The target is a phage gp6-like head-tail connector protein from Eubacteriales, or possibly one domain of it.

Target sequence: MPSLEEIKDYLMIDFEDEATDRTLERLKRTADVYLKGMIGEDYPADDERAKQVALLVIEDLYDNRGMNDRTSTNRRKMIEDFVLQLKLELRRKKDDSSNNDSEA

Starting minibinder: NELEGLSDEELDEAVSDFLMELAVEAVDIGDELGVEFDSNELVKMFKEIVRKDPKKPHKAFAKLLRKRVKSNQ

Predicted starting complex, target first:
Amino acid sequence: MPSLEEIKDYLMIDFEDEATDRTLERLKRTADVYLKGMIGEDYPADDERAKQVALLVIEDLYDNRGMNDRTSTNRRKMIEDFVLQLKLELRRKKDDSSNNDSEA
Amino acid sequence: NELEGLSDEELDEAVSDFLMELAVEAVDIGDELGVEFDSNELVKMFKEIVRKDPKKPHKAFAKLLRKRVKSNQ
Repeated sequence: MPSLEEIKDYLMIDFEDEATDRTLERLKRTADVYLKGMIGEDYPADDERAKQVALLVIEDLYDNRGMNDRTSTNRRKMIEDFVLQLKLELRRKKDDSSNNDSEA
Repeated sequence: NELEGLSDEELDEAVSDFLMELAVEAVDIGDELGVEFDSNELVKMFKEIVRKDPKKPHKAFAKLLRKRVKSNQ
């Protein structure tokens, strides 16, 4: 997961506000649940691609907090593409490890 | 049976359509109740709830989350 500082840099938030920090921490948890649901329980949360997807999800939720809009079409497509890449990468890593351990 | 009128592919699409909204709701309920739910448990619950009620999973899901908190107290 991206750190609070990474999220603030991404959103261009340069002020200190406790309510904003609490909101961003909630959005981090929301993105984690989303990525686990879309990619898998063991998704690589510290992988830079996974962190970028988390930032996109957090940005979408942050922009739409006061609106009844789900997500922008372009941002949603980027999220879906990264999710697919990470799903395939995770599957490939499991196959490589199993082949190495299960060679008999 | 693991499906009530949905194929595995249809279930995956339905979960994906609701997953963001359910994730937001789950975190909001946890914040309301002062509890941080386990993300893996939430995902399992999402999939089960969507299978049973693919049209309106939110109410059943919210009820289950609140019940889970009471059971832990």

The site is mostly helical. Target residues T30, V33, Y34, G37, M38, V57, L61, I79 and L84 form a largely nonpolar surface, accompanied by the charged R26, R29, K36, E41, R76 and E80. The 73-residue binder meets it with two helices, the first carrying positions 16 to 31 and the second positions 39 to 46.

Every structure here, and every gain or loss, is a computed estimate rather than a measurement. Each candidate mutates the reference, meaning the best binder so far, and is compared with it.

## Candidate 1

Binder V24 rests against target T30 and L61, D31 pairs with target R26, and F46 touches target V33. E21 has no steady partner. Does E21->Q/V24->N/D31->L/F46->W raise predicted binding?

It doesn't; it lowers it sharply, and the binder has no reliable placement. A polar amide against nonpolar L61 and the removal of a salt bridge's acid are both plausible causes.

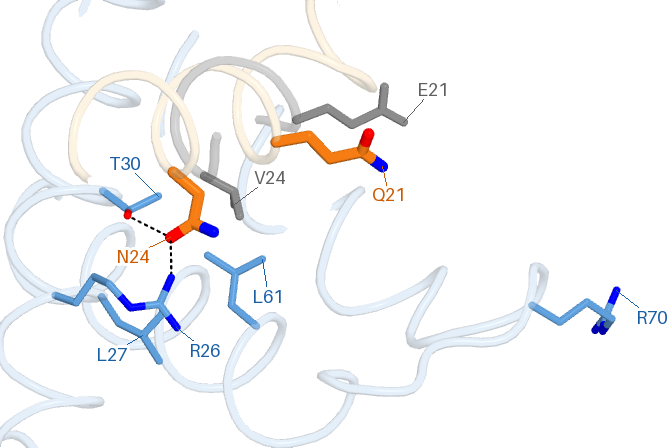
V24->N and E21->Q near target R26, T30 and L61, with old side chains gray, new ones orange and target residues blue. In every panel, a dashed line is a polar contact in that particular model; only those that persist from model to model count as bonds in the text.

## Candidate 2

Binder L19 lies on target Y34, G37 and M38. N40 hydrogen-bonds to target E41, L42 touches target V33, and V43 meets target K36 and G37. Would L19->F/N40->E/L42->F/V43->T make the modelled binding worse or better?

Much worse, with no dependable pose. The rigid rings may not fit where leucines did, and E40 would face another acid.

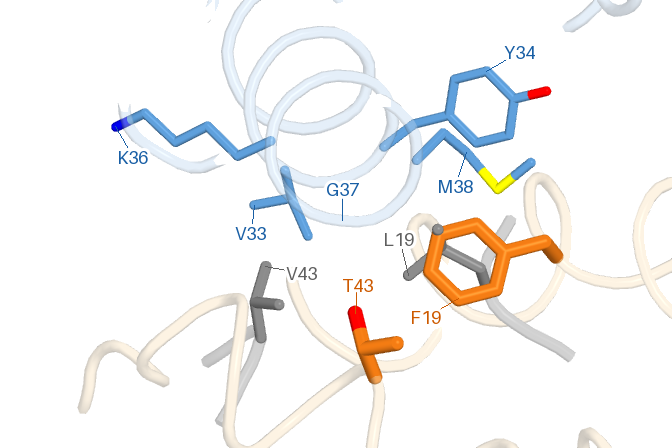
L19->F and V43->T near target Y34, K36, G37 and M38.

## Candidate 3

Binder M20 reaches target Y34, V57 and L61, D28 pairs with target R26, and L42 touches target V33. E21 is unengaged. What does M20->Q/E21->D/D28->N/L42->A do to the computed strength of the complex?

It weakens it greatly, leaving the docking uncertain. Glutamine is about as long as methionine but polar, so it probably suits that greasy patch poorly.

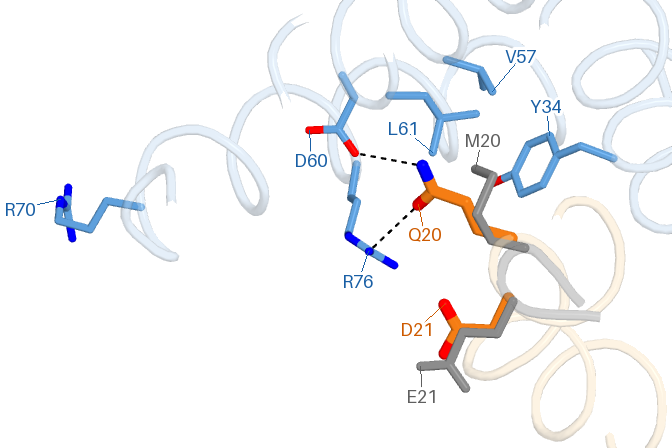
M20->Q and E21->D near target Y34, V57, L61 and R76.

## Candidate 4

Binder F18 makes no lasting target contact, while V43 sits against target K36 and G37. Is F18->N/V43->K predicted to raise binding?

It is, and this becomes the reference. K43 hydrogen-bonds to the backbone of target G37, while N18 stays unengaged. Binder M20 gains target R76 and A23 gains target Y34, but L42 and F46 slip off target V33. Binder D31 loses its salt bridge to target R26, and D17 approaches target E80, a like charge. Lysine's reach to the backbone may explain the gain, though N18 could contribute indirectly.

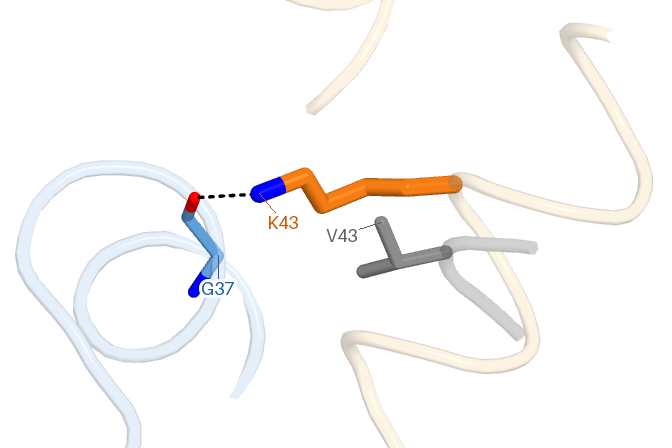
V43->K beside target G37, with the old binder laid onto the new pose.

## Candidate 5

Binder A23 nestles against target V33 and Y34, and V27 against target R26, R29 and T30. S39 touches target K36 and hydrogen-bonds to target E41, which N40 only grazes. Would A23->S/V27->L/S39->A/N40->K be expected to make binding worse or better?

Far worse. S23 keeps its neighbours, L27 loses target R26, and A39 trades its hydrogen bond for target V33. K40 bonds to target E41 through backbone, and binder D31 regains its salt bridge. A hydroxyl in a nonpolar spot may be costly, but these contacts hardly explain so large a drop.

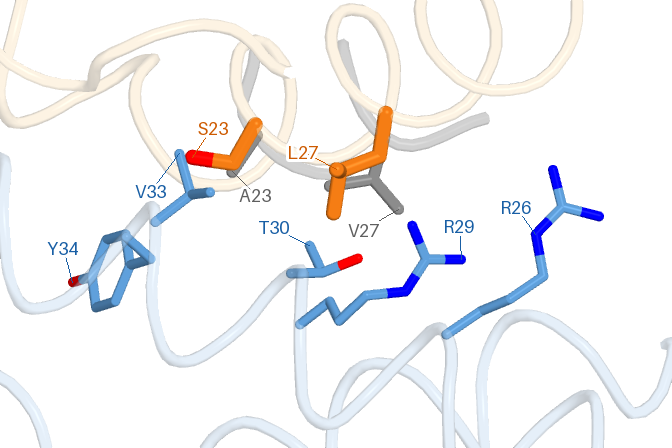
V27->L and A23->S near target R26, R29, T30, V33 and Y34.

## Candidate 6

Binder D17 sits near target E80, D28 pairs with target R26, S39 bonds to target E41, and K43 to target G37. What does D17->E/D28->N/S39->T/K43->E do to the modelled complex?

It weakens it. E17 escapes the like charge and binder E21 finds target R76, but N28 keeps only a hydrogen bond, and T39 and E43 lose theirs. Glutamate cannot donate to a backbone carbonyl as lysine can, which likely adds to the loss.

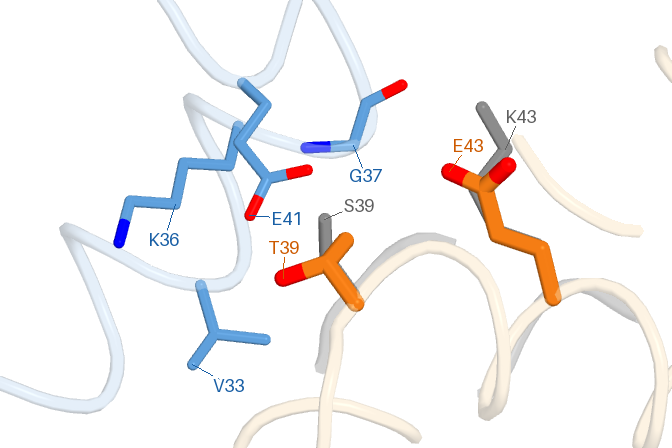
S39->T and K43->E near target K36, G37 and E41.

## Candidate 7

Binder S16 touches target M38, D17 remains near target E80, and L19 covers target Y34, G37 and M38. K52 has no steady partner. Does S16->R/D17->K/L19->M/K52->E raise computed binding?

It does, giving a new reference. K17 forms a salt bridge with target E80, and binder E21 forms one with target R76. R16 and M19 keep their predecessors' partners, and E52 stays free. Turning repulsion into attraction is a likely reason, although no mutation is tested alone.

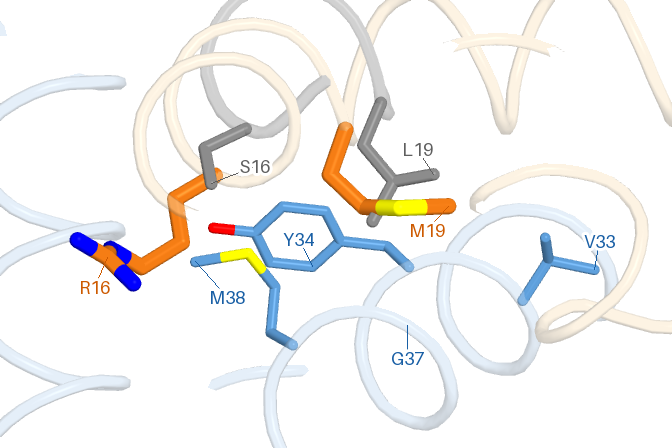
L19->M and S16->R near target Y34, G37 and M38.

## Candidate 8

Binder R16 leans on target M38. S39 touches target K36 and bonds to target E41, which N40 brushes. Would R16->Y/S39->Q/N40->E leave predicted binding worse or better?

Much worse. Y16 adds a hydrogen bond to target K87 and Q39 one to the backbone of target V33. However, the bonds to target E41 are gone and E40 now sits near that acid, so repulsion may outweigh the additions.

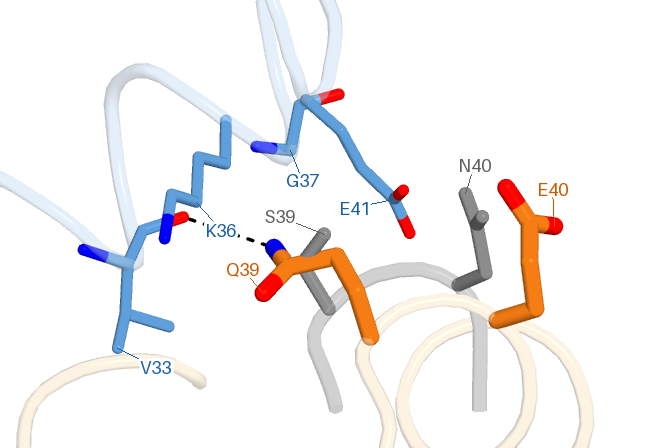
S39->Q and N40->E near target V33, K36 and E41.

## Candidate 9

Binder D28 now only skims target R26, while D31 pairs with target R29. S39 bonds to target E41, and K43 to target G37. What does D28->M/D31->M/S39->D/K43->Y do to the complex's predicted strength?

It weakens it severely, and no trustworthy pose emerges. The candidate strips acids from beside the target's arginines, adds one near its E41 and removes the lysine. Any of these could hurt.

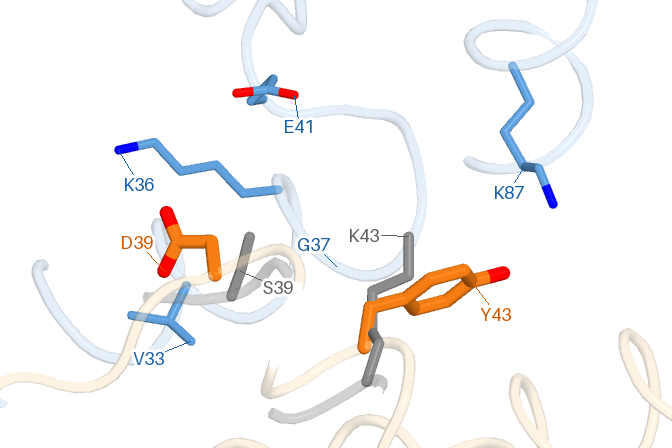
S39->D and K43->Y near target K36, G37 and E41.

## Candidate 10

Binder E21 pairs with target R76, V27 fits against target R26, R29 and T30, and S39 meets target K36 and E41. Is E21->P/V27->I/S39->Y expected to raise binding?

No, it lowers it steeply, and the placement is unresolved. Proline probably disrupts the first helix as well as removing a salt bridge, and the two larger side chains may crowd the interface.

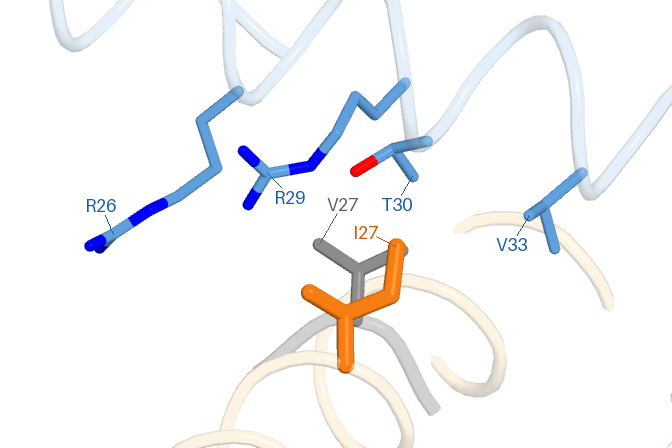
V27->I near target R26, R29, T30 and V33.

## Candidate 11

Binder M20 now spans target Y34, V57, L61, R76 and I79. A23 sits against target V33 and Y34, and K43 bonds to target G37. Would M20->E/A23->F/K43->T make computed binding worse or better?

Far worse, without a credible docking. Burying a charge at position 20 is probably expensive, and phenylalanine may be too large for alanine's space.

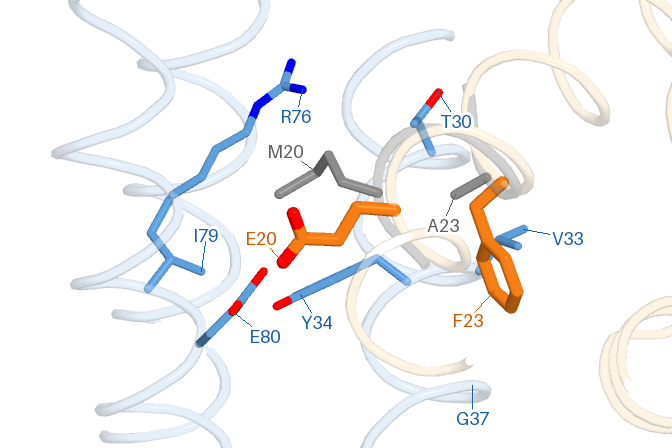
M20->E and A23->F near target V33, Y34, R76 and I79, with the variant laid onto the earlier design's pose.

## Candidate 12

Binder R16 touches target M38, M20 fills the patch around target V57 and L61, and L42 just reaches target V33. What does R16->L/M20->A/L42->P do to the modelled strength of the complex?

It weakens it drastically, and the binder finds no settled position. Alanine would leave the patch unfilled, while proline may distort the second helix.

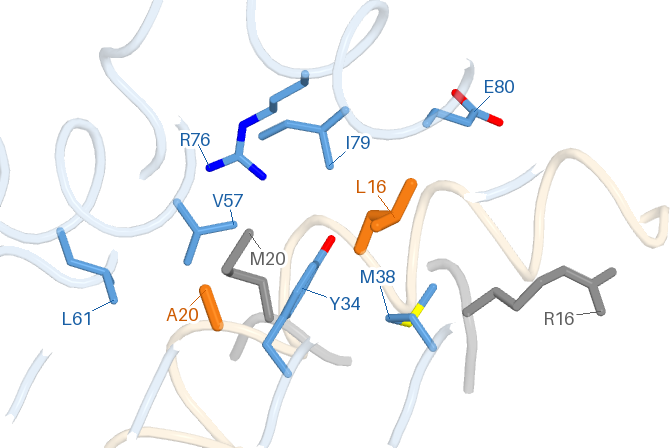
M20->A and R16->L near target Y34, M38, V57 and L61.

## Candidate 13

Binder A23 contacts target V33 and Y34, D31 pairs with target R29, and S39 meets target K36 and E41. Does A23->V/D31->E/S39->H raise predicted binding?

It doesn't; it lowers it greatly. V23 adds target T30, E31 bridges target R26 and R29, and H39 adds target G37 while still bonding to E41. Yet binder E21 loses target R76, and V27 loses target R29. The extra bulk may shift the first helix, so added contacts need not mean a better fit.

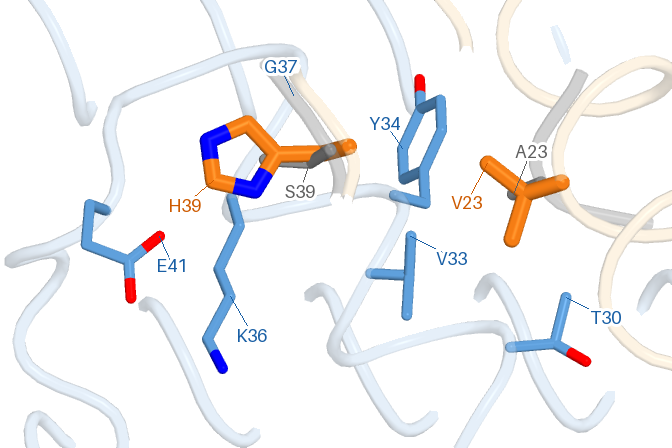
S39->H and A23->V near target T30, V33, Y34, K36 and E41.

## Candidate 14

Binder M19 covers target Y34, G37 and M38. E21 pairs with target R76, D31 pairs with target R29, and D28 grazes target R26. Would M19->K/E21->Y/D28->F/D31->A be predicted to make binding worse or better?

Much worse, with no convincing pose. Putting a charge on a nonpolar surface while removing the acids that face the target's arginines plausibly explains it.

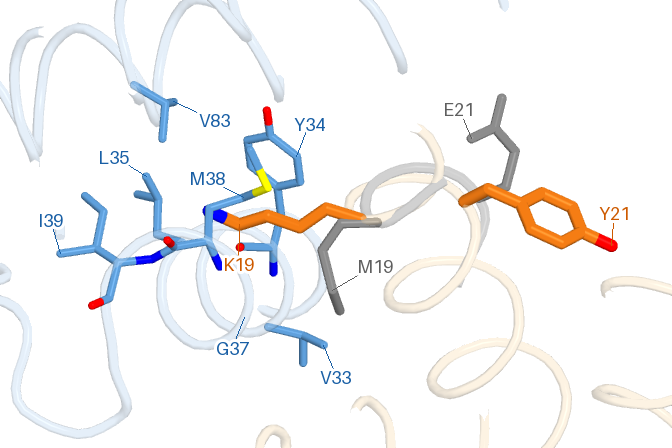
M19->K and E21->Y with target Y34, G37 and M38, the variant laid onto the earlier design's pose.

## Candidate 15

Binder N1 has no steady partner, E21 pairs with target R76, and S39 touches target K36 and bonds to target E41. What does N1->S/E21->D/S39->V do to the computed complex?

It strengthens it, and the candidate becomes the reference. S1 stays free and D21 keeps the salt bridge. V39 gives up the hydrogen bonds and settles against target V33 and K36, while binder K43 keeps only its hydrogen bond to target G37. Valine may fit especially well, though alanine reached the same partners in candidate 5, and the shorter acid could also help.

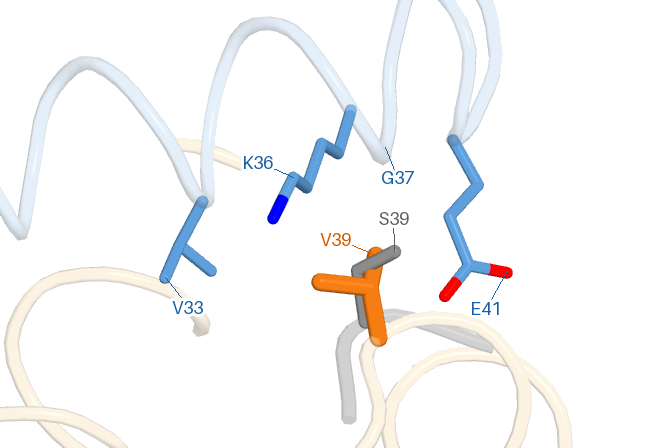
S39->V near target V33, K36, G37 and E41.

## Candidate 16

Binder E9 is unengaged, A23 touches target V33 and Y34, V39 touches target V33 and K36, and K43 bonds to target G37. Does E9->P/A23->S/V39->K/K43->R raise modelled binding?

No, it lowers it markedly. R43 preserves the bond, S23 adds one to the backbone of target Y34, and binder V27 gains target V33. But K39 brings a like charge beside target K36, and P9, still unengaged, may destabilize its helix.

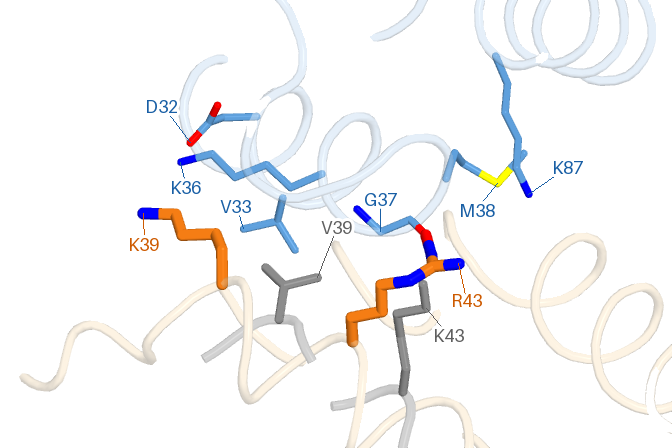
V39->K and K43->R near target V33, K36 and G37.

## Candidate 17

Binder K17 now makes only glancing contact with target E80. M19 lies on target Y34, G37 and M38, and V39 on target V33 and K36. Would K17->N/M19->W/V39->F make expected binding worse or better?

Far worse. N17 remains marginal, and W19 keeps its partners and adds hydrogen bonding to the backbone of target V33 and Y34. F39 moves off target V33 toward G37 and E41. The rings may be too bulky, though the contacts alone don't explain the size of the drop.

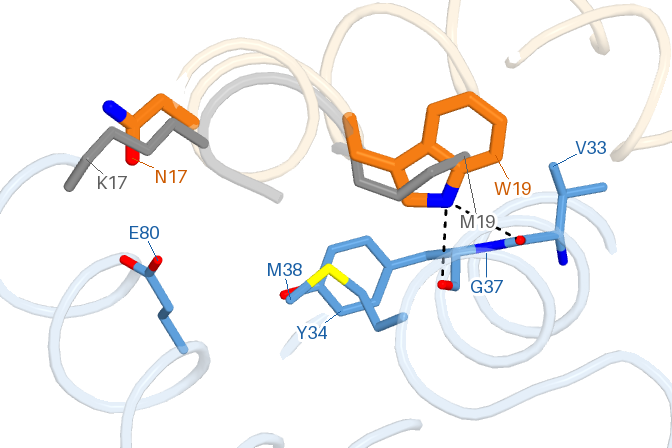
M19->W and K17->N near target V33, Y34, M38 and E80.

## The resulting binder

The best design is candidate 15, which also carries the mutations of candidates 4 and 7. It is predicted to bind far better than the start, with a confidently modelled interface.

Final sequence: SELEGLSDEELDEAVRKNMMDLAVEAVDIGDELGVEFDVNELKKMFKEIVREDPKKPHKAFAKLLRKRVKSNQ

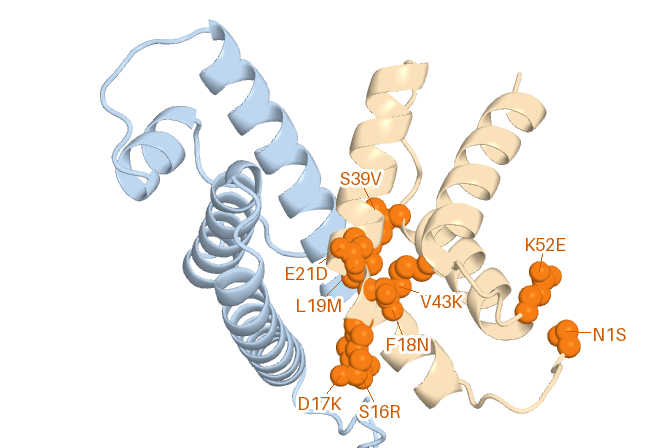
The final complex, with the target pale blue, the binder pale orange and side chains that differ from the start as orange spheres.

## What this target wants

The predictions favor a nonpolar face on the binder's first helix. M19 covers target Y34, G37 and M38, and M20 reaches target Y34, V57, L61 and I79. Small A23 fits against target V33 and Y34, V24 meets target T30 and L61, and V27 meets target R26, R29 and T30. Binder R16 extends this face to target M38 and L84.

Around it, they favor acids at binder positions 21, 28 and 31, opposite target R76, R26 and R29. Lysine at 17 avoids an acid near target E80, though its salt bridge does not persist. On the second helix, they favor compact V39 against target V33 and K36, N40 bonding to target E41, and K43 reaching the backbone of target G37.

They disfavor polar or shortened side chains at binder position 20, anything larger than alanine at 23, aromatic rings at 19 or 39, an acid at 40, lysine at 39 and prolines within helices. Because mutations always came in groups, each of these preferences is an inference from combined changes.